Editing a nanobody against an archaeal RNA-binding protein

The target, an RNA-binding protein from a Candidatus Methanomethylophilaceae archaeon: MKGLKDDVKEVSEALAEAEKKRELALAESRKIIRLSKNAIHAIHVGSDPSEIMKEMEENLDAMASKLSEDMLLSGPAADAMMEFTEAELLYDVIEDARLRSPEELNVTPQAWIMGLADTVGEIRRVIVGSLMDGDRKRAKALFAAMEDIAEEILMFDVPDAVIPLRRKQDIVRGIVEKTRSDMLNASLR

The starting nanobody: QVQLQESGGGLVQAGGSLRLSCAASGRTYRPAYMGWFRQAPGTEREFVAAILRGDGSTYYADSVKGRFTISIDKAKNTVYLQMNSLKPEDTAVYYCAADRTGKFREKSAYWGQGTQVTVSS

This is the structural model for those sequences.
Amino acid sequence: MKGLKDDVKEVSEALAEAEKKRELALAESRKIIRLSKNAIHAIHVGSDPSEIMKEMEENLDAMASKLSEDMLLSGPAADAMMEFTEAELLYDVIEDARLRSPEELNVTPQAWIMGLADTVGEIRRVIVGSLMDGDRKRAKALFAAMEDIAEEILMFDVPDAVIPLRRKQDIVRGIVEKTRSDMLNASLR
Amino acid sequence: QVQLQESGGGLVQAGGSLRLSCAASGRTYRPAYMGWFRQAPGTEREFVAAILRGDGSTYYADSVKGRFTISIDKAKNTVYLQMNSLKPEDTAVYYCAADRTGKFREKSAYWGQGTQVTVSS
Repeated sequence: MKGLKDDVKEVSEALAEAEKKRELALAESRKIIRLSKNAIHAIHVGSDPSEIMKEMEENLDAMASKLSEDMLLSGPAADAMMEFTEAELLYDVIEDARLRSPEELNVTPQAWIMGLADTVGEIRRVIVGSLMDGDRKRAKALFAAMEDIAEEILMFDVPDAVIPLRRKQDIVRGIVEKTRSDMLNASLR
Repeated sequence: QVQLQESGGGLVQAGGSLRLSCAASGRTYRPAYMGWFRQAPGTEREFVAAILRGDGSTYYADSVKGRFTISIDKAKNTVYLQMNSLKPEDTAVYYCAADRTGKFREKSAYWGQGTQVTVSS
């Protein structure tokens, strides 16, 4: 059969290349997630996250340059972008800086909105720590930022088939209510 | 990694002008603020100017207001410092910087390698 061996060889080489790209995506994603979690941890224990953040940003940019749009919108790369967004936006909030956009972070809009929703829980953790330290001024500023973020998340109206945000909205609502109670209790003491 | 490359430095007579450029490497521009600092021998690095990429807001040290203009070309990911009415006191190494928050803390900001500006009498 003419050309069959050559066609089969080309298919085999294409599939080997696709598998190589898939394995690269998995490895890059795991590293970005680990670095992002380490940055979030550094923020919570009062350590300087700067060097961790520089490394996670370098790895995110490398991954984004290597992967197709489809690979970035789902699976491990999407998860990595979501965790990355959570770390970067938490940093913006604790620094009392403007929240950076999806374009500025080099992440998909999908990962950005999902990561922003997850940031609310991390903000609560900082608020509780500030209240335990007696720093009511910081806790009030952080709670105001949490409320602003939560308002936008809770008003977001896109079908779950596009972005599975409904579960995160329910969690965000609960976090805000619980944090408001913590703020009221701290003010009565 | 964000890398910054300055250009446009040199020797100029007092009253003259120079335009500094700083290109940010890569396709991503994550730091929202870009700026210029300068350092003369035996002094601390000092703030000169900054710009917020998003809305174009600019900030200047009092010593350069009215003489220096910072601008950005978003498409080229390049920031410029137009320096007019130069004085011998402006002689320094000029550093480009990029920062997430605009605070430009040394460890959190990204820094270029610097370009020499010399203003002769």

The site is mostly helical and rich in acidic residues, including target E57, D61, E95 and E104. Among them lie the target's basic K54, R98 and R100 and its more hydrophobic M53, Y91 and L105. Numbering runs sequentially along each chain, without an antibody scheme, and both chains have an R100.

All structures and binding outcomes here are computed, not measured. Each variant makes one edit to the template, the best nanobody so far, which at first is the starting sequence.

What does R100Y do in CDR3, where the arginine forms a salt bridge with target E57 and lies against target M53, Y91 and R100?

Prediction: Computed binding drops sharply, and no reliable pose emerges. Tyrosine removes a positive charge near target R100, but losing the salt bridge probably costs more.

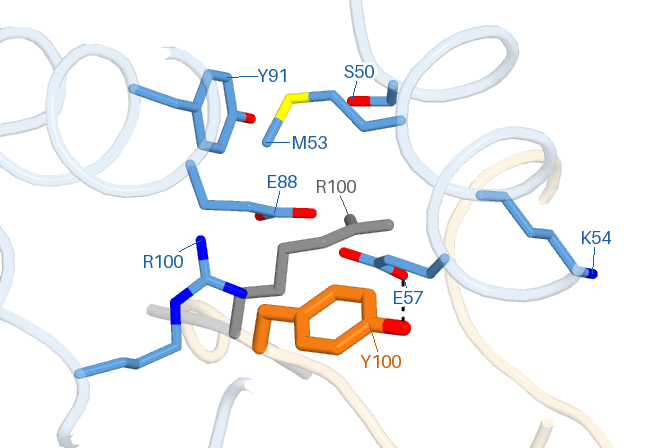
R100Y near target M53, E57, Y91 and R100, with the old side chain gray, the new one orange and target residues blue. Only one of the repeated predictions is pictured each time, with dashes for its possible hydrogen bonds; the text goes by what most predictions agree on, which may be fewer bonds.

How does R100H fare, replacing the same partner of target E57 with a smaller ring?

Prediction: It ranks far lower. Histidine hydrogen-bonds to target E57 and R100, and binder T28 gains a hydrogen bond to target N106. These apparently cannot replace arginine's reach and charge.

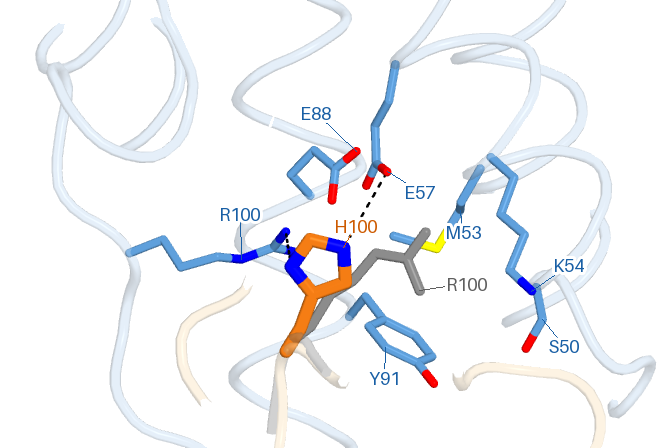
R100H among target M53, E57, Y91 and R100.

What follows from K107Y, at a CDR3 residue whose backbone hydrogen-bonds to target K54?

Prediction: Predicted affinity is much lower, and the nanobody's placement is uncertain. Tyrosine could make the same backbone bond, so that contact does not explain the loss.

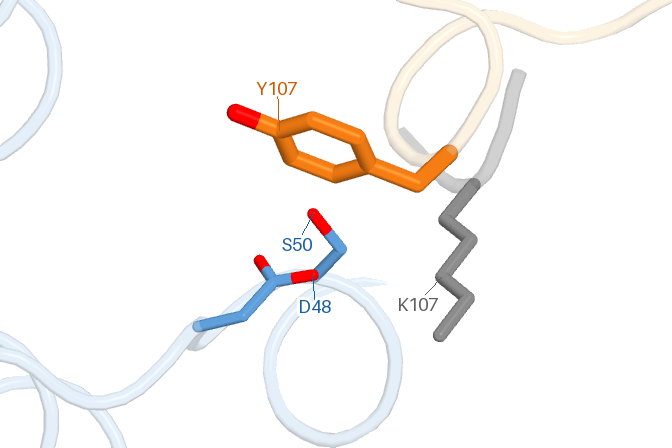
K107Y beside target D48 and S50.

Binder S108 in CDR3 only grazes target S50, K54 and Y91. What happens with S108R?

Prediction: The variant ranks far below the template and has no dependable pose. Arginine may be too bulky here, and its charge could repel target K54.

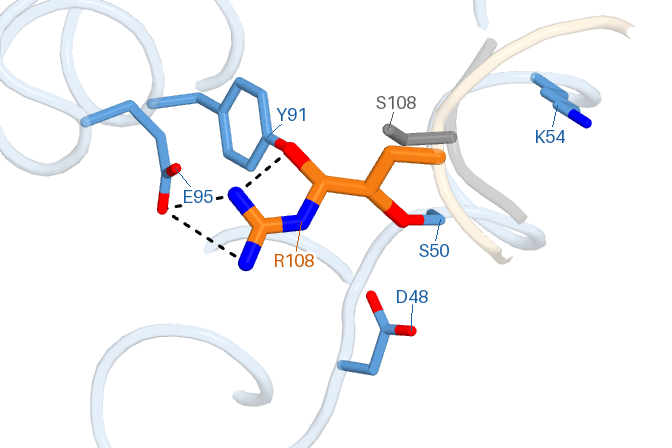
S108R with target S50, K54 and Y91.

What about A109F, where CDR3 makes another backbone hydrogen bond to target K54?

Prediction: Computed binding falls steeply, leaving no trustworthy complex. The contacts offer no clear cause, though a large ring might disturb the loop's shape.

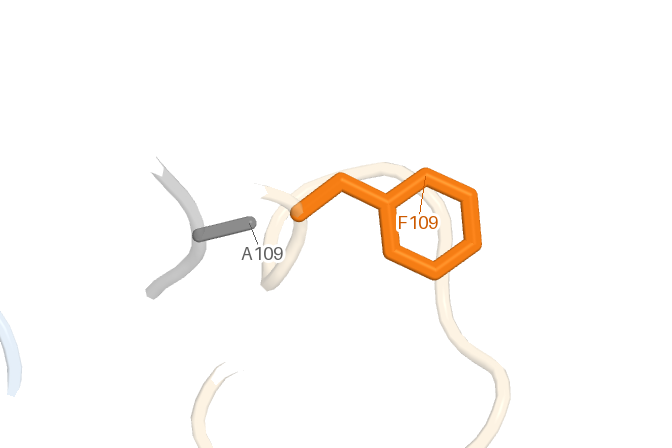
A109F, with no target residue near enough to draw.

Binder T101 in CDR3 rests against target Y91, E95 and A97. How does T101S compare?

Prediction: Predicted affinity is far lower, and the pose is unresolved. Serine keeps the hydroxyl but lacks the methyl group, suggesting that threonine's packing matters.

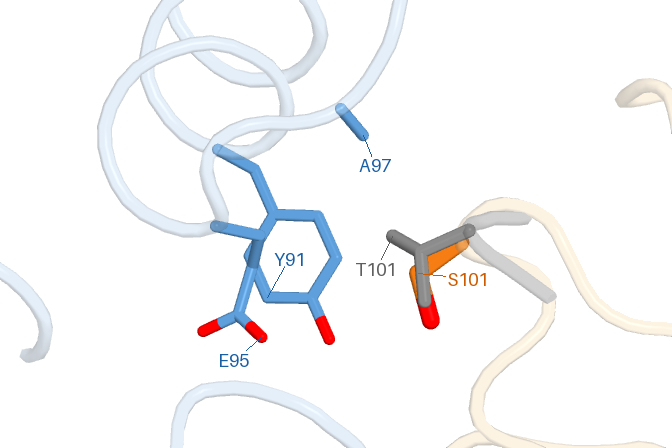
T101S laid onto the template's pose, near target Y91, E95 and A97.

In CDR1, binder Y29 just brushes target E104. What does Y29F change?

Prediction: It ranks lower, so the starting sequence remains the template. Phenylalanine makes no consistent target contact, but tyrosine's was so marginal that the cause is unclear.

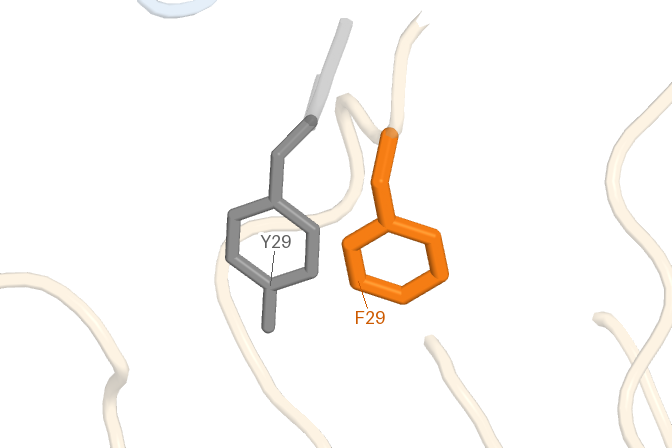
Y29F, with no target residue within drawing range.

What comes of A32I, at a CDR1 alanine that scarcely reaches target R98 and E104?

Prediction: Computed binding goes up, and A32I joins the template. Isoleucine sits against target R100 and E104, although binder L52 in CDR2 loses contact with target R98. The larger side chain probably fills space beside the carbon stems of these charged residues.

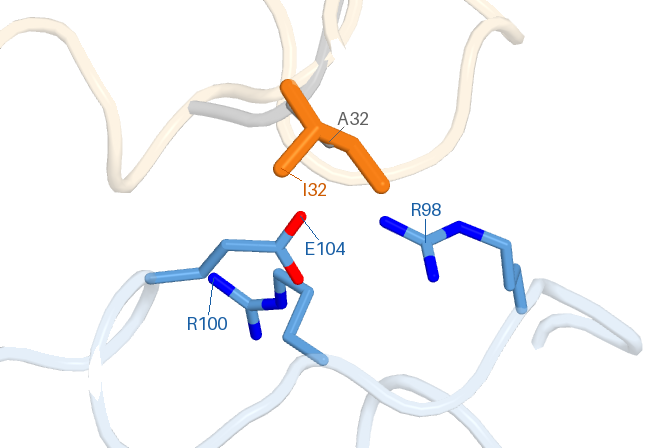
A32I among target R98, R100 and E104.

How does S108E fare, putting an acid where serine lightly touches target S50, K54 and Y91?

Prediction: It ranks much lower. Glutamate contacts target S50 and hydrogen-bonds to target Y91, but comes close to the like charge of target D48. Since either charge does poorly here, limited room may be the shared problem.

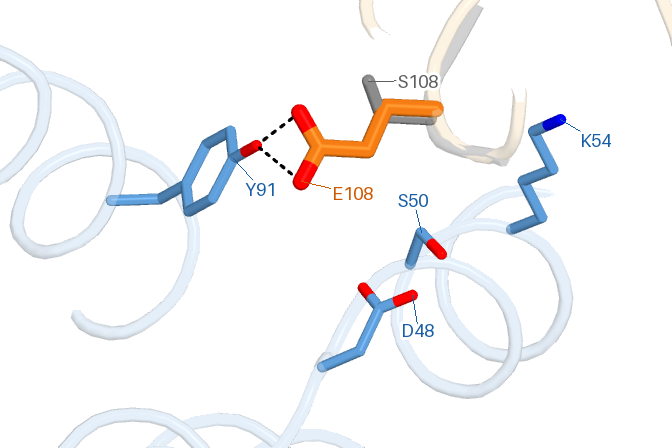
S108E near target D48, S50, K54 and Y91.

With I32 in place, binder R100 forms salt bridges to target E57 and E88. What does R100Y do on this template?

Prediction: Predicted affinity is again far lower, with no convincing pose. A neutral ring seems a poor match for these acids.

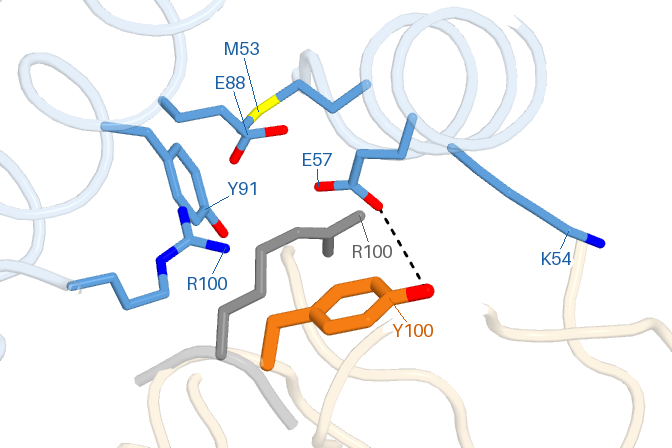
R100Y on the A32I template, with target E57, E88, Y91 and R100.

What happens when R100P puts proline in place of that arginine, which also leans on target M53 and Y91?

Prediction: Computed binding goes down heavily, and the complex cannot be placed reliably. Like tyrosine and histidine, proline lacks the long, positive side chain that this spot seems to need, and it also constrains the backbone.

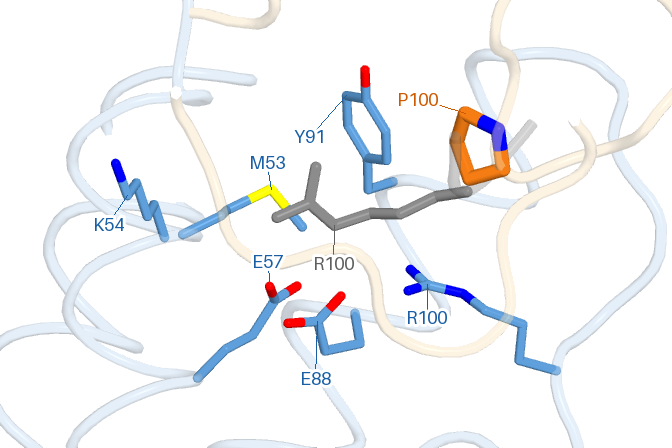
R100P beside target M53, E57, E88 and Y91.

What does T101V do, exchanging hydroxyl for methyl where threonine meets target Y91, E95 and A97?

Prediction: The ranking is about level, and the template keeps threonine. Valine touches the same residues. Together with T101S, this suggests that the branched shape matters more than the hydroxyl.

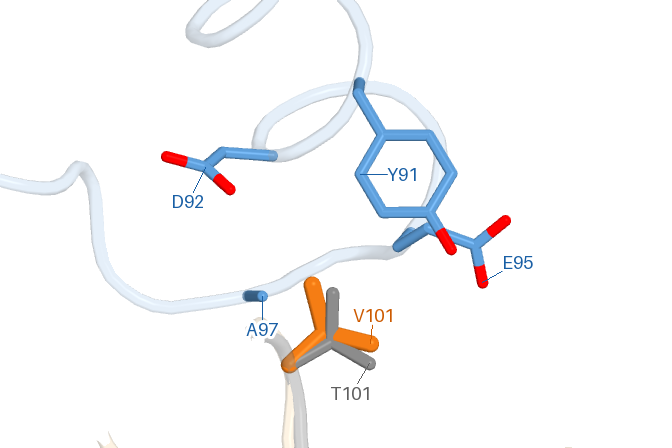
T101V with target Y91, D92, E95 and A97.

Binder R27 in CDR1 lies against target D61 and N106. How does R27Y compare?

Prediction: Predicted affinity is higher, and the template now carries R27Y+A32I. Tyrosine keeps those contacts and adds a hydrogen bond to the backbone of target E103, while binder I32 gains contact with target R98. The rigid ring plausibly preserves packing while positioning its hydroxyl for the new bond.

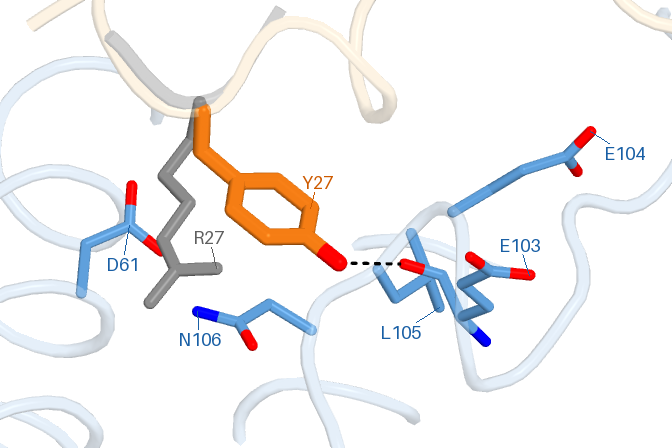
R27Y near target D61, E103 and N106.

What follows from Y29P, where the tyrosine now skims target E103 and E104?

Prediction: Computed binding is essentially unchanged, and the template stays. Proline touches the same residues just as lightly. The ring and hydroxyl appear dispensable on this template, leaving the earlier Y29F loss unexplained.

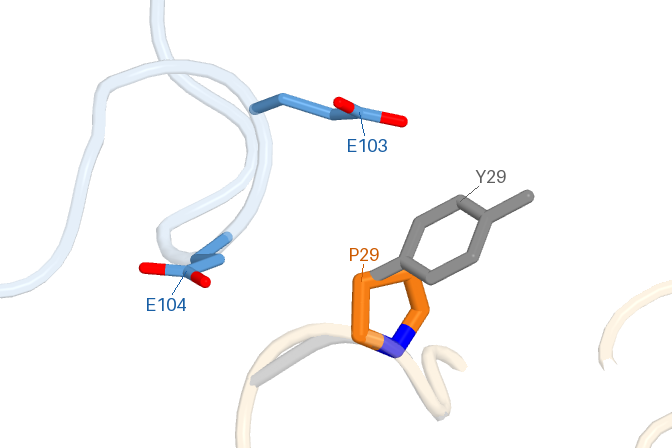
Y29P beside target E103 and E104.

And Y29R, which brings a positive charge to that faint contact with target E103 and E104?

Prediction: It ranks about the same, so tyrosine is retained. Arginine lies against target E103 and forms a salt bridge with it. At the edge of an interface, competition from water may cancel much of such a gain.

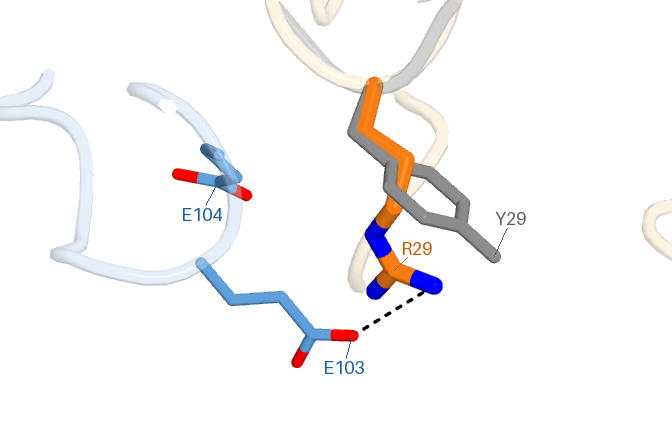
Y29R with target E103 and E104.

Binder R105 in CDR3 forms a salt bridge with target E95. What does R105I change?

Prediction: Predicted affinity falls a long way, and no pose is well supported. Isoleucine cannot pair with the acid, which likely accounts for the loss.

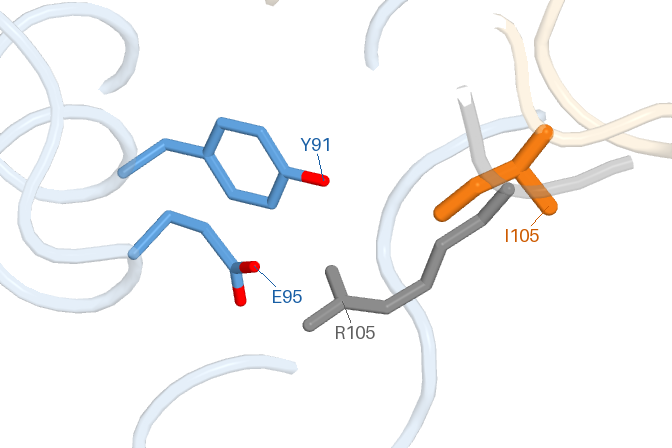
R105I near target Y91 and E95.

In CDR1, binder R30 forms a salt bridge with target D61, rests on target E57 and L105, and makes hydrogen bonds involving backbone atoms with target R100, E104 and L105. What happens with R30I?

Prediction: The variant ranks far lower. The pose shifts, isoleucine holds no lasting target contact, and binder Y27 loses its hydrogen bond to target E103. Arginine appears to anchor this loop.

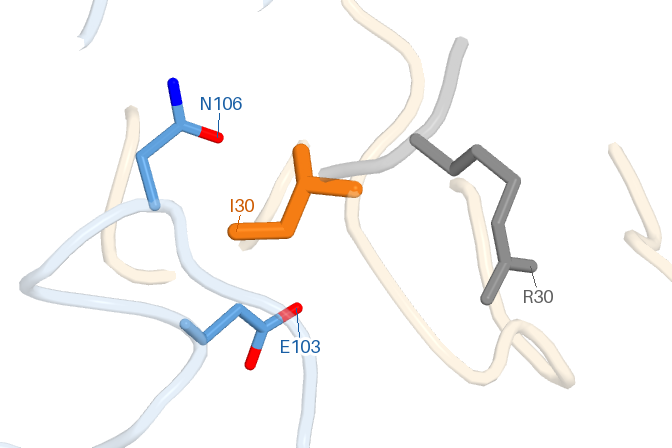
R30I with the old binder laid onto the new pose, near target E103 and N106.

The best design is R27Y+A32I, which ranks far above the start and has a confidently predicted interface: QVQLQESGGGLVQAGGSLRLSCAASGYTYRPIYMGWFRQAPGTEREFVAAILRGDGSTYYADSVKGRFTISIDKAKNTVYLQMNSLKPEDTAVYYCAADRTGKFREKSAYWGQGTQVTVSS

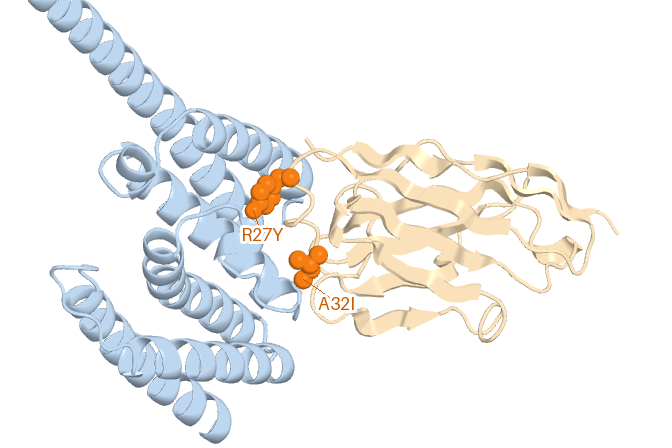
The final complex, with the target pale blue, the binder pale orange and the R27Y+A32I side chains as orange spheres.

For this target, the predictions favor long, positive side chains facing its acids: binder R30 at target D61, binder R100 at target E57, and binder R105 at target E95. Binder K103 also pairs with target E95, and binder Y110 hydrogen-bonds to target E57, though neither is tested by an edit.

Around these anchors, modelled binding benefits from close packing in CDR1, with a tyrosine at binder position 27 that reaches the target backbone and an isoleucine at 32. Binder position 101 suits a small branched residue, threonine or valine, while 29 accepts proline or arginine without gain. The predictions argue against replacing the anchoring arginines, trimming binder T101 to serine, or putting aromatic rings at binder positions 107 and 109 or long charged side chains at 108.